# Reshaping a minibinder for an SCP2 domain

The target is an SCP2 domain-containing protein from Betaproteobacteria.

Target sequence: MNAFPELPWFRAYAAALEKDADFRANCRWFRGRVAFRVDGQACTVAFDDGMVTGVEEGMQGAEYVLSAPRSCWDRLLHADITLLRLYRAGELDIRGRNTEIMKNWKALFWIAEGMKLVAGSGRKD

Starting binder sequence: MSEREAELEQSPEGDKLLTVFAEENGITPAETDRIKELMIRILVHSDDEAQREFNALLTELEARAEAAR

This is the structural model for those sequences.
């Protein structure tokens, strides 16, 4: 399957979000560009009205940057832990205009939870 | 792993974000309590009116802080 955090993985992520009714219900108002920074590598996903409108390498125009080491992302993807728990612990950083982060923190939570949809699609033990 | 479990889990974990916002913008304890109330209505009850009020309040508080610089 596509390797996180490579661009094809984030294209699969976008496809999974488009199929997920819970994501659309919780993020229907969200518009913005969210970068996922994994160590020295990043992809940006653009949202409009809770729908993904673009996926690209890098952090161009990112309004929100979720930044963490790979091991932190692995826990988010595969363990029963949340974005806000990792942020509170100081393991994951959320950068952007603080007022906008506050306005949209529910959407950011679900954007991160949506990553589990891709991780779960290939899981077998 | 229902959507409701995820919504409930995110509600109490917002304190760090609010603490940073409050410190940066000089938010009073009464204003902080009001913000927390709105956050609960947004997260637990999916209240769109609360979301609009919350957005307006945060915009006003940011503008106040900017004017005070």
């Amino acid at each position: 399957m596509n390797a996180f955090p490579e661009l094809p993985w984030f294209r699969a992520y976008a496809a999974a979000l488009e199929k997920d009714a819970d994501f659309r219900a919780n993020c229907r108002w969200f518009r913005g560009r969210v970068a996922f920074r994994v160590d020295g590598q990043a992809c940006t996903v653009a949202f409009d009205d809770g729908m993904v409108t673009g996926v690209e390498e890098g952090m161009q125009g990112a309004e929100y940057v979720l930044s963490a080491p790979r091991s932190c992302w692995d826990r988010l993807l595969h363990a029963d832990i949340t974005l806000l728990r990792l942020y509170r612990a100081g393991e994951l950083d959320i950068r952007g205009r603080n007022t906008e982060i506050m306005k949209n923190w529910k959407a950011l939570f679900w954007i991160a939870e949506g990553m589990k949809l891709v991780a779960g699609s290939g899981r077998k033990d | 792993m229902s959507e409701r479990e995820a919504e409930l889990e995110q509600s109490p974990e917002g304190d760090k974000l609010l603490t940073v916002f409050a410190e940066e913008n000089g938010i009073t304890p009464a204003e902080t309590d009001r913000i927390k109330e709105l956050m609960i209505r947004i997260l637990v009850h999916s209240d769109d009116e609360a979301q609009r009020e919350f957005n307006a309040l945060l915009t006003e508080l940011e503008a106040r802080a900017e004017a005070a610089r």

All structures and binding changes here are computed rather than measured, reflecting how a structure predictor rates each variant's interface.

## The binder's first two helices

Step 1, p.Gln10Leu/p.Leu18Ala, scores below the parent, meaning the best design so far. Binder Gln10, in helix 1, has no stable target contact, while Leu18, in helix 2, rests against target Met102. Alanine may weaken that hydrophobic contact, but the variant's placement is uncertain and either edit could be responsible.

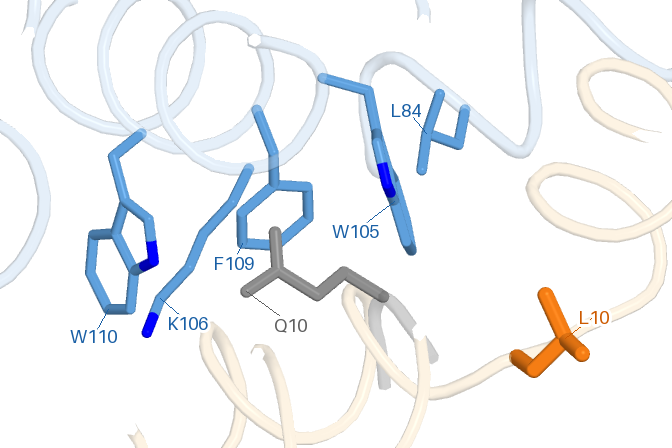
Edit p.Gln10Leu is overlaid on the parent's pose, old side chain gray and new orange, with target Leu84, Trp105, Lys106, Phe109 and Trp110 blue. Dashes in these pictures mark polar contacts in a single prediction; only those that persist from model to model count as bonds in the text.

Step 2, p.Gln10Ala, gives a large predicted loss and no reliable binding arrangement. The contacts do not explain this sensitivity.

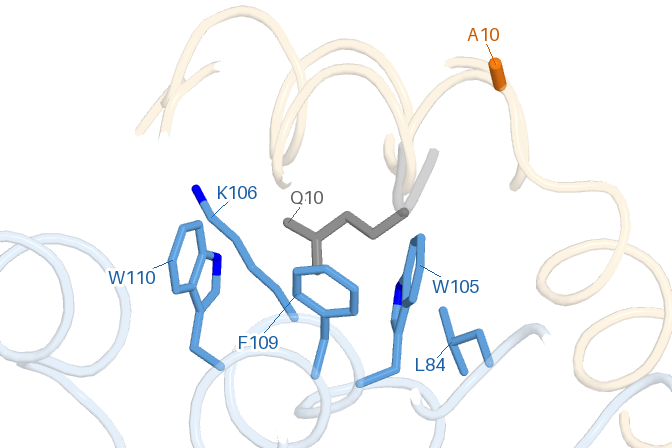
Edit p.Gln10Ala is overlaid beside target Leu84, Trp105 and Phe109.

Step 3, p.Leu17Thr, is computed to be strongly unfavorable. Binder Leu17 lies against target Tyr87, and the variant cannot be placed with confidence. Threonine is shorter, more polar and less suited to helices, which may cost packing in this parent.

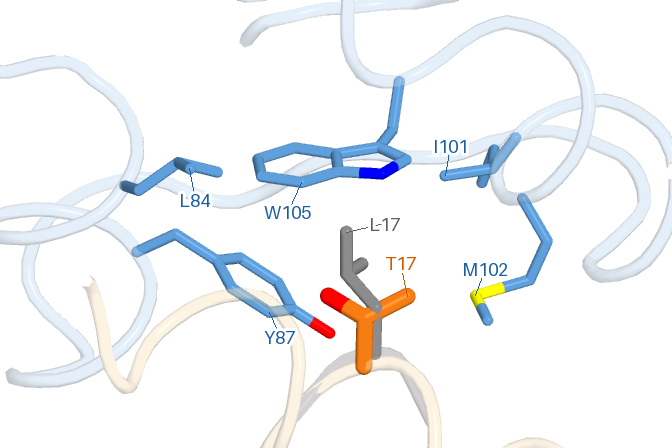
Edit p.Leu17Thr appears with target Leu84, Tyr87 and Ile101.

## Around target Arg88, Met102 and Trp105

Step 4, p.Glu13Gln/p.Phe21Pro/p.Met39Leu/p.Asp48Glu, scores far below the parent. Binder Glu13 and Asp48 form salt bridges with target Arg88 and Arg28, respectively. Binder Phe21 covers target Thr99 and Met102, and binder Met39 meets target Trp105. Proline may disrupt helix 2, but four edits and no dependable model leave the cause open.

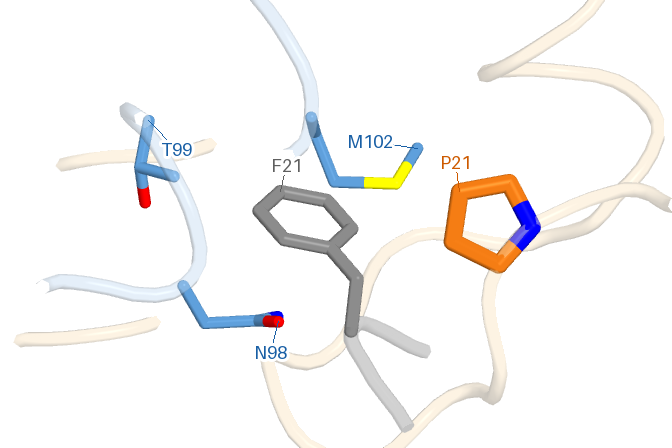
Edit p.Phe21Pro is overlaid beside target Asn98, Thr99 and Met102.

Step 5, p.Lys16Arg/p.Leu43Phe, scores about level with the parent and is not kept. Arginine stays against target Tyr87 but trades lysine's hydrogen bond to that residue's backbone for a salt bridge with target Asp93. In helix 3, phenylalanine retains leucine's contact with target Trp105 and adds target Leu84, Lys106 and Phe109. More contacts need not improve predicted binding.

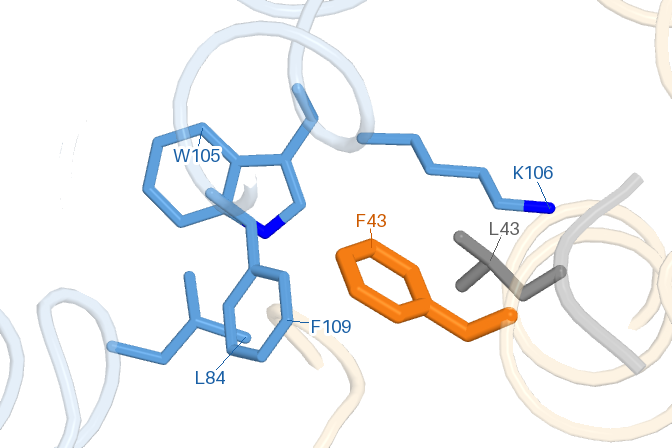
Edit p.Leu43Phe is shown with target Leu84, Trp105, Lys106 and Phe109.

Step 6, p.Glu13Ile/p.Asp48Tyr, brings a predicted loss. Neither replacement has the negative charge needed for the bridges to target Arg88 and Arg28, which plausibly explains why no convincing complex emerges.

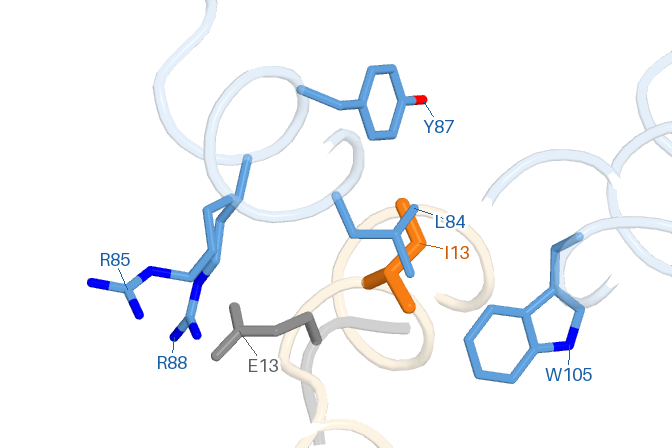
Edit p.Glu13Ile is overlaid beside target Leu84, Arg85 and Arg88.

Step 7, p.Glu7Arg/p.Gln10Asp/p.Phe21Asn/p.Asn55Asp, is computed to be highly unfavorable. Binder Glu7 and Gln10 lack lasting contacts, whereas Asn55, in helix 4, touches target Lys103. Removing the aromatic ring from target Thr99 and Met102 may hurt, but position 10 is also sensitive, and the new geometry is unresolved.

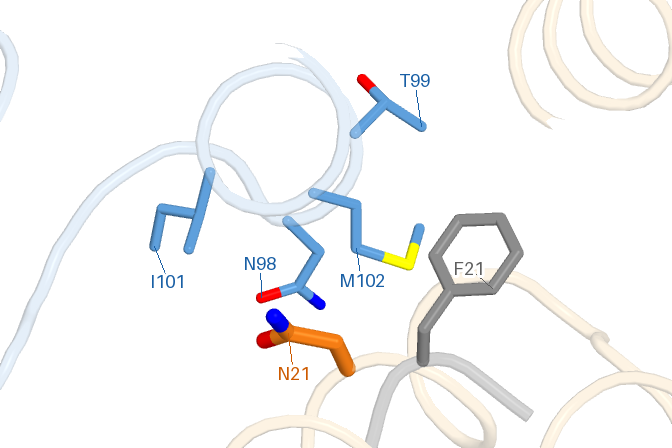
Edit p.Phe21Asn appears with target Asn98, Thr99 and Met102.

Step 8, p.Leu8Phe/p.Asp15His, yields a predicted gain and becomes the parent. Neither original residue consistently reaches the target. Binder Phe8, in helix 1, now grazes target Trp105, while binder His15, in the following loop, has no regular partner. An added aromatic ring or a removed charge might help, though so faint a contact explains little.

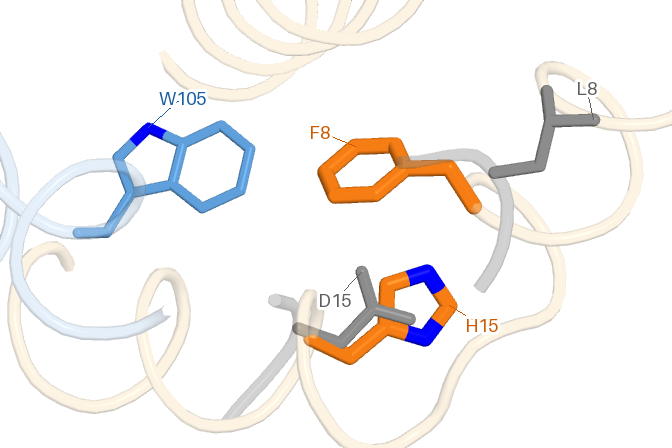
Edits p.Leu8Phe/p.Asp15His appear with target Trp105, the old binder overlaid on the new pose.

Step 9, p.Pro12Trp/p.Glu24Leu/p.Ser46Asp/p.Glu62Ser, produces a large predicted loss. In the parent, Pro12 touches target Arg88, Glu24 hydrogen-bonds to target Asn98, and Ser46 brushes target Lys106. Binder Glu62 pairs with target Arg97 and hydrogen-bonds to target Thr99. Losing both glutamates may remove useful polar links, but the variant's position is too uncertain to tell.

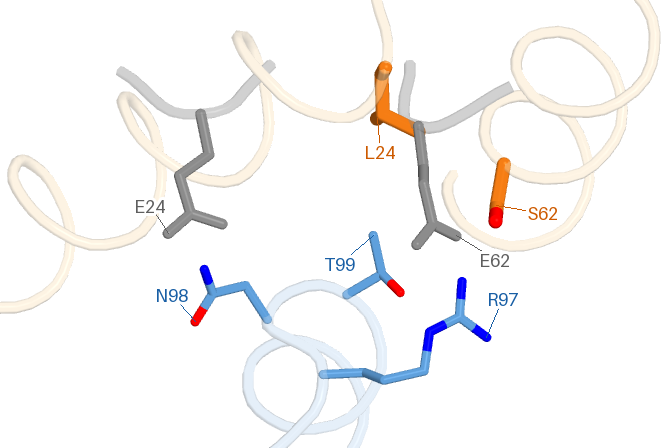
Edits p.Glu24Leu/p.Glu62Ser are shown with target Arg97, Asn98 and Thr99.

## The target surface from Thr82 to Arg88

Step 10, p.Gly14Asp, scores above the parent and is carried forward. The glycine, at the end of helix 1, has no persistent contact, whereas aspartate just reaches target Arg88. Attraction between their opposite charges may explain the gain, which comes even though binder Pro12 leaves target Arg88 and binder Glu13 stops packing against target Leu84 and Arg85.

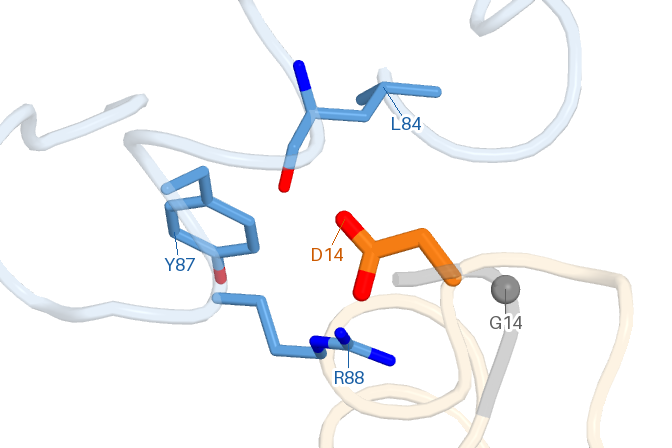
Edit p.Gly14Asp appears with target Leu84, Tyr87 and Arg88.

Step 11, p.Pro12Val/p.Leu17Glu/p.Thr32Ile/p.Ile40Leu, is computed to be favorable, and all four edits are kept. In the parent, Leu17 sits against target Leu84, Tyr87 and Ile101. Glutamate contacts target Tyr87, Asn98 and Ile101 and adds a hydrogen bond to the tyrosine. The other edited positions lack stable contacts before and after.

The binder also shifts, so that its Glu7 hydrogen-bonds to target Thr82 and touches target Leu84, while its Glu24 loses the bond to target Asn98. The gain could reflect this rearrangement and cannot be assigned to one edit.

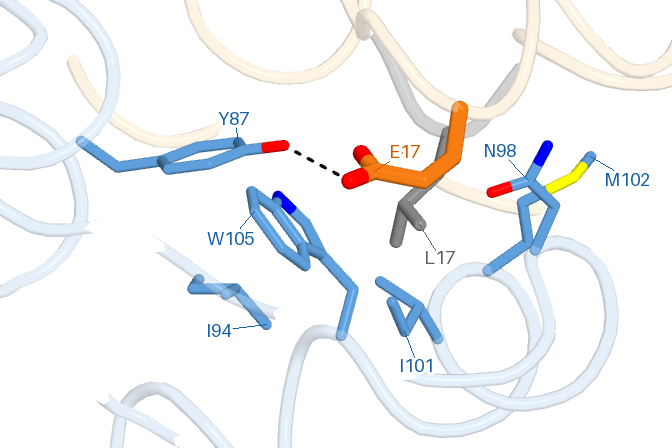
Edit p.Leu17Glu appears with target Tyr87, Asn98 and Ile101, the old binder overlaid on the new pose.

With step 12, p.Glu7Tyr/p.Ile42Glu, comes a large predicted loss. Tyrosine hydrogen-bonds to target Arg85 but gives up glutamate's bond to target Thr82 and its contact with target Leu84. Binder position 42 keeps its backbone bond to target Lys106, which needs no particular side chain, while binder Gln51 loses its bond to the backbone of target Lys103. The lost bonds or the new charge in helix 3 may be responsible.

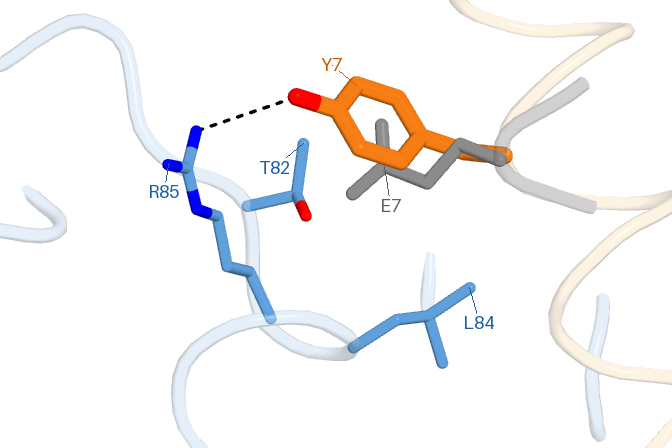
Edit p.Glu7Tyr is shown with target Thr82, Leu84 and Arg85.

## Target Tyr87 and the helix from Asn98 to Lys103

Step 13, p.Lys16Val/p.Glu17Val/p.Gln51Asp/p.Asn55Tyr, scores far below the parent. Binder Lys16 and Glu17 hydrogen-bond to target Tyr87, while binder Gln51 and Asn55 engage target Lys103. Valine side chains cannot form hydrogen bonds, a plausible cost, although there is no trustworthy complex to inspect.

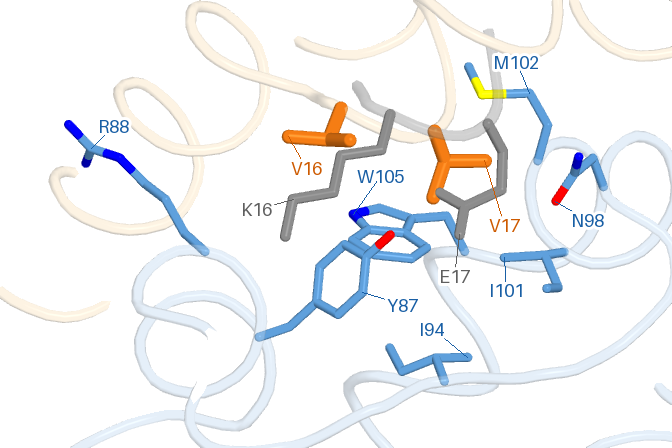
Edits p.Lys16Val/p.Glu17Val appear with target Tyr87, Asn98 and Ile101.

Step 14, p.Ile27Val/p.Thr59Asp, gives a predicted gain and becomes the parent. Binder position 27, in a loop, makes no regular contact with either side chain. In helix 4, Asp59 forms a salt bridge with target Lys103, where threonine has no steady partner. This charge pairing is the likelier explanation, though it is not tested alone. Binder Ser46 also switches its hydrogen bond from target Lys106 to target Asn26.

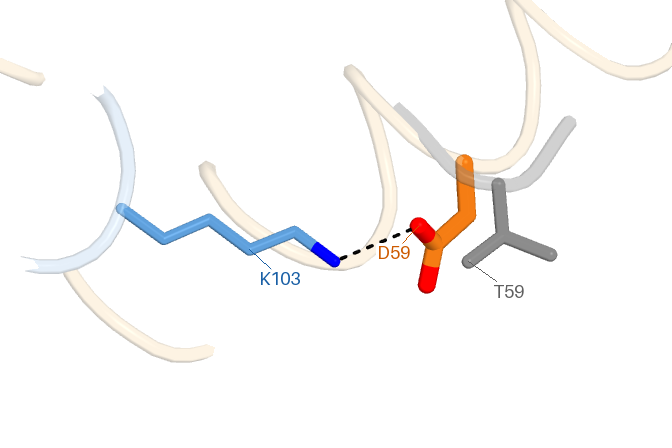
Edit p.Thr59Asp is shown with target Lys103.

Step 15, p.Lys16Asn, is computed to be unfavorable. Lysine lies along target Tyr87 and hydrogen-bonds to its backbone, whereas the shorter asparagine only skims it. Packing also falls away between binder Asp14 and target Arg88, and between binder Val20 and target Asn98. Reach seems to matter, consistent with the long arginine being tolerated in step 5.

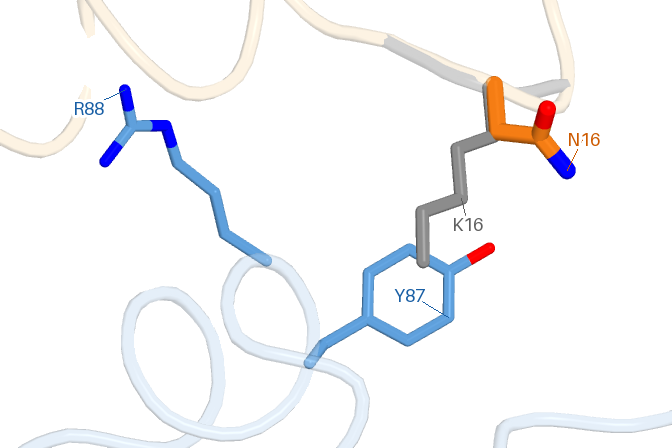
Edit p.Lys16Asn appears with target Tyr87 and Arg88.

Step 16, p.Asp14Trp/p.Leu18Met, results in a large predicted loss. By now, binder Asp14 forms a salt bridge with target Arg88. Tryptophan replaces it with packing across target Leu84, Tyr87 and Arg88, while methionine preserves leucine's contact with target Met102. Binder Lys16 also loses its bond to target Tyr87. Bulk appears a poor substitute for charge here, though methionine may contribute.

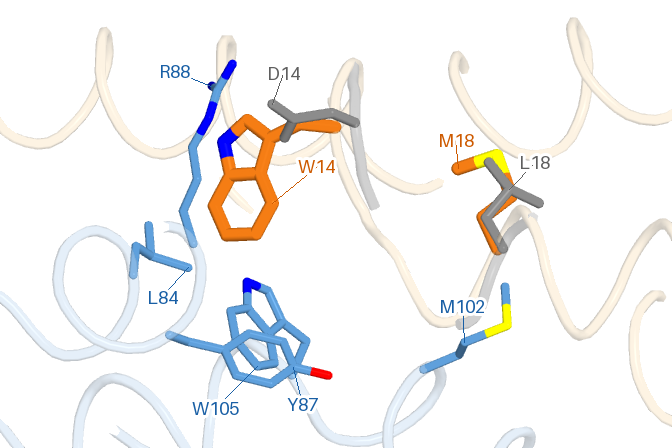
Edits p.Asp14Trp/p.Leu18Met are shown with target Leu84, Tyr87, Arg88 and Met102.

Step 17, p.Glu17Thr/p.Phe54Leu, scores above the parent, and both edits are retained. Threonine gives up glutamate's packing against target Tyr87 and Met102, but still touches target Asn98 and Ile101. It keeps a hydrogen bond to the tyrosine and adds another through its own backbone. In helix 4, leucine only grazes target Met102 and Lys103, where phenylalanine makes fuller contact.

Neither edit is isolated here. Threonine at position 17 gives a large predicted loss in step 3, so its effect probably depends on the intervening edits and shifted pose.

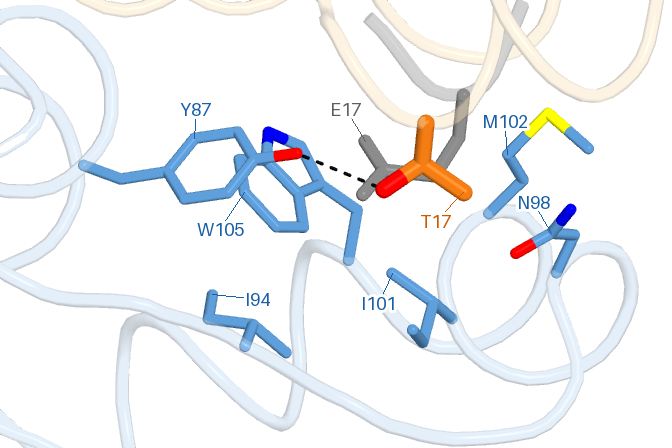
Edit p.Glu17Thr appears with target Tyr87, Asn98, Ile101 and Met102.

Step 18, p.Phe21Thr, is computed to be strongly unfavorable. Binder Phe21 spans target Asn98, Thr99 and Met102, while threonine reaches only the methionine. A new hydrogen bond from binder Glu62 to target Thr99 does not compensate. The ring's broad surface appears important, in keeping with the losses for variants carrying proline or asparagine here.

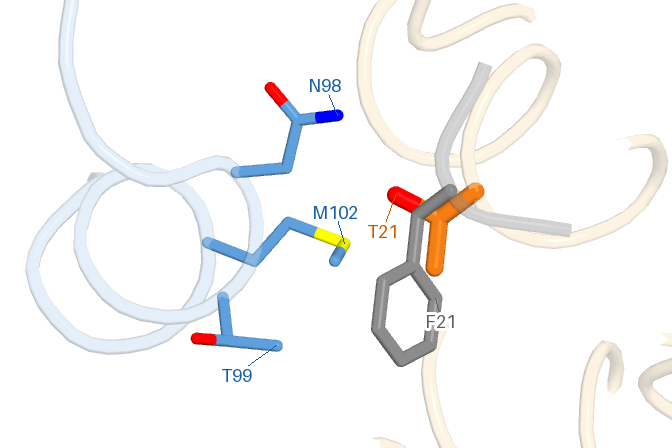
Edit p.Phe21Thr is shown with target Asn98, Thr99 and Met102.

## The whole interface

The best design comes from step 17. It scores far above the starting binder, and its interface is predicted with confidence.

Final binder sequence: MSEREAEFEQSVEDHKTLTVFAEENGVTPAEIDRIKELMLRILVHSDDEAQRELNALLDELEARAEAAR

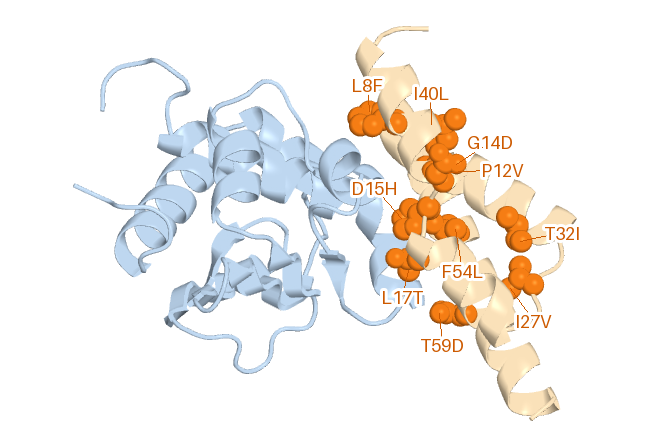
The final complex shows the target in pale blue and the binder in pale orange, with side chains that differ from the start as orange spheres.

The predictions favor a hydrophobic center, with binder Leu18, Phe21, Met39, Leu43 and Leu58 covering the patch around target Met102 and Trp105, and binder Phe8 meeting target Leu84 and Phe109. The clearest case is for a large ring at binder position 21. Beside target Tyr87, they favor a long hydrogen-bond donor at binder position 16 and, in the later pose, a polar residue such as threonine at 17.

Around this center, the favored design sets acids against the target's positive charges: binder Asp14, Asp48, Asp59 and Glu62 pair with target Arg88, Arg28, Lys103 and Arg97, respectively. Binder Glu7 and Gln51 add hydrogen bonds to target Thr82 and Lys103. Most evidence for these positions comes from combined edits.

In the binder, the predictions argue against shrinking Phe21, shortening Lys16, or exchanging the interface acids for bulky uncharged residues. They also favor keeping Gln10, even though no direct contact explains its importance.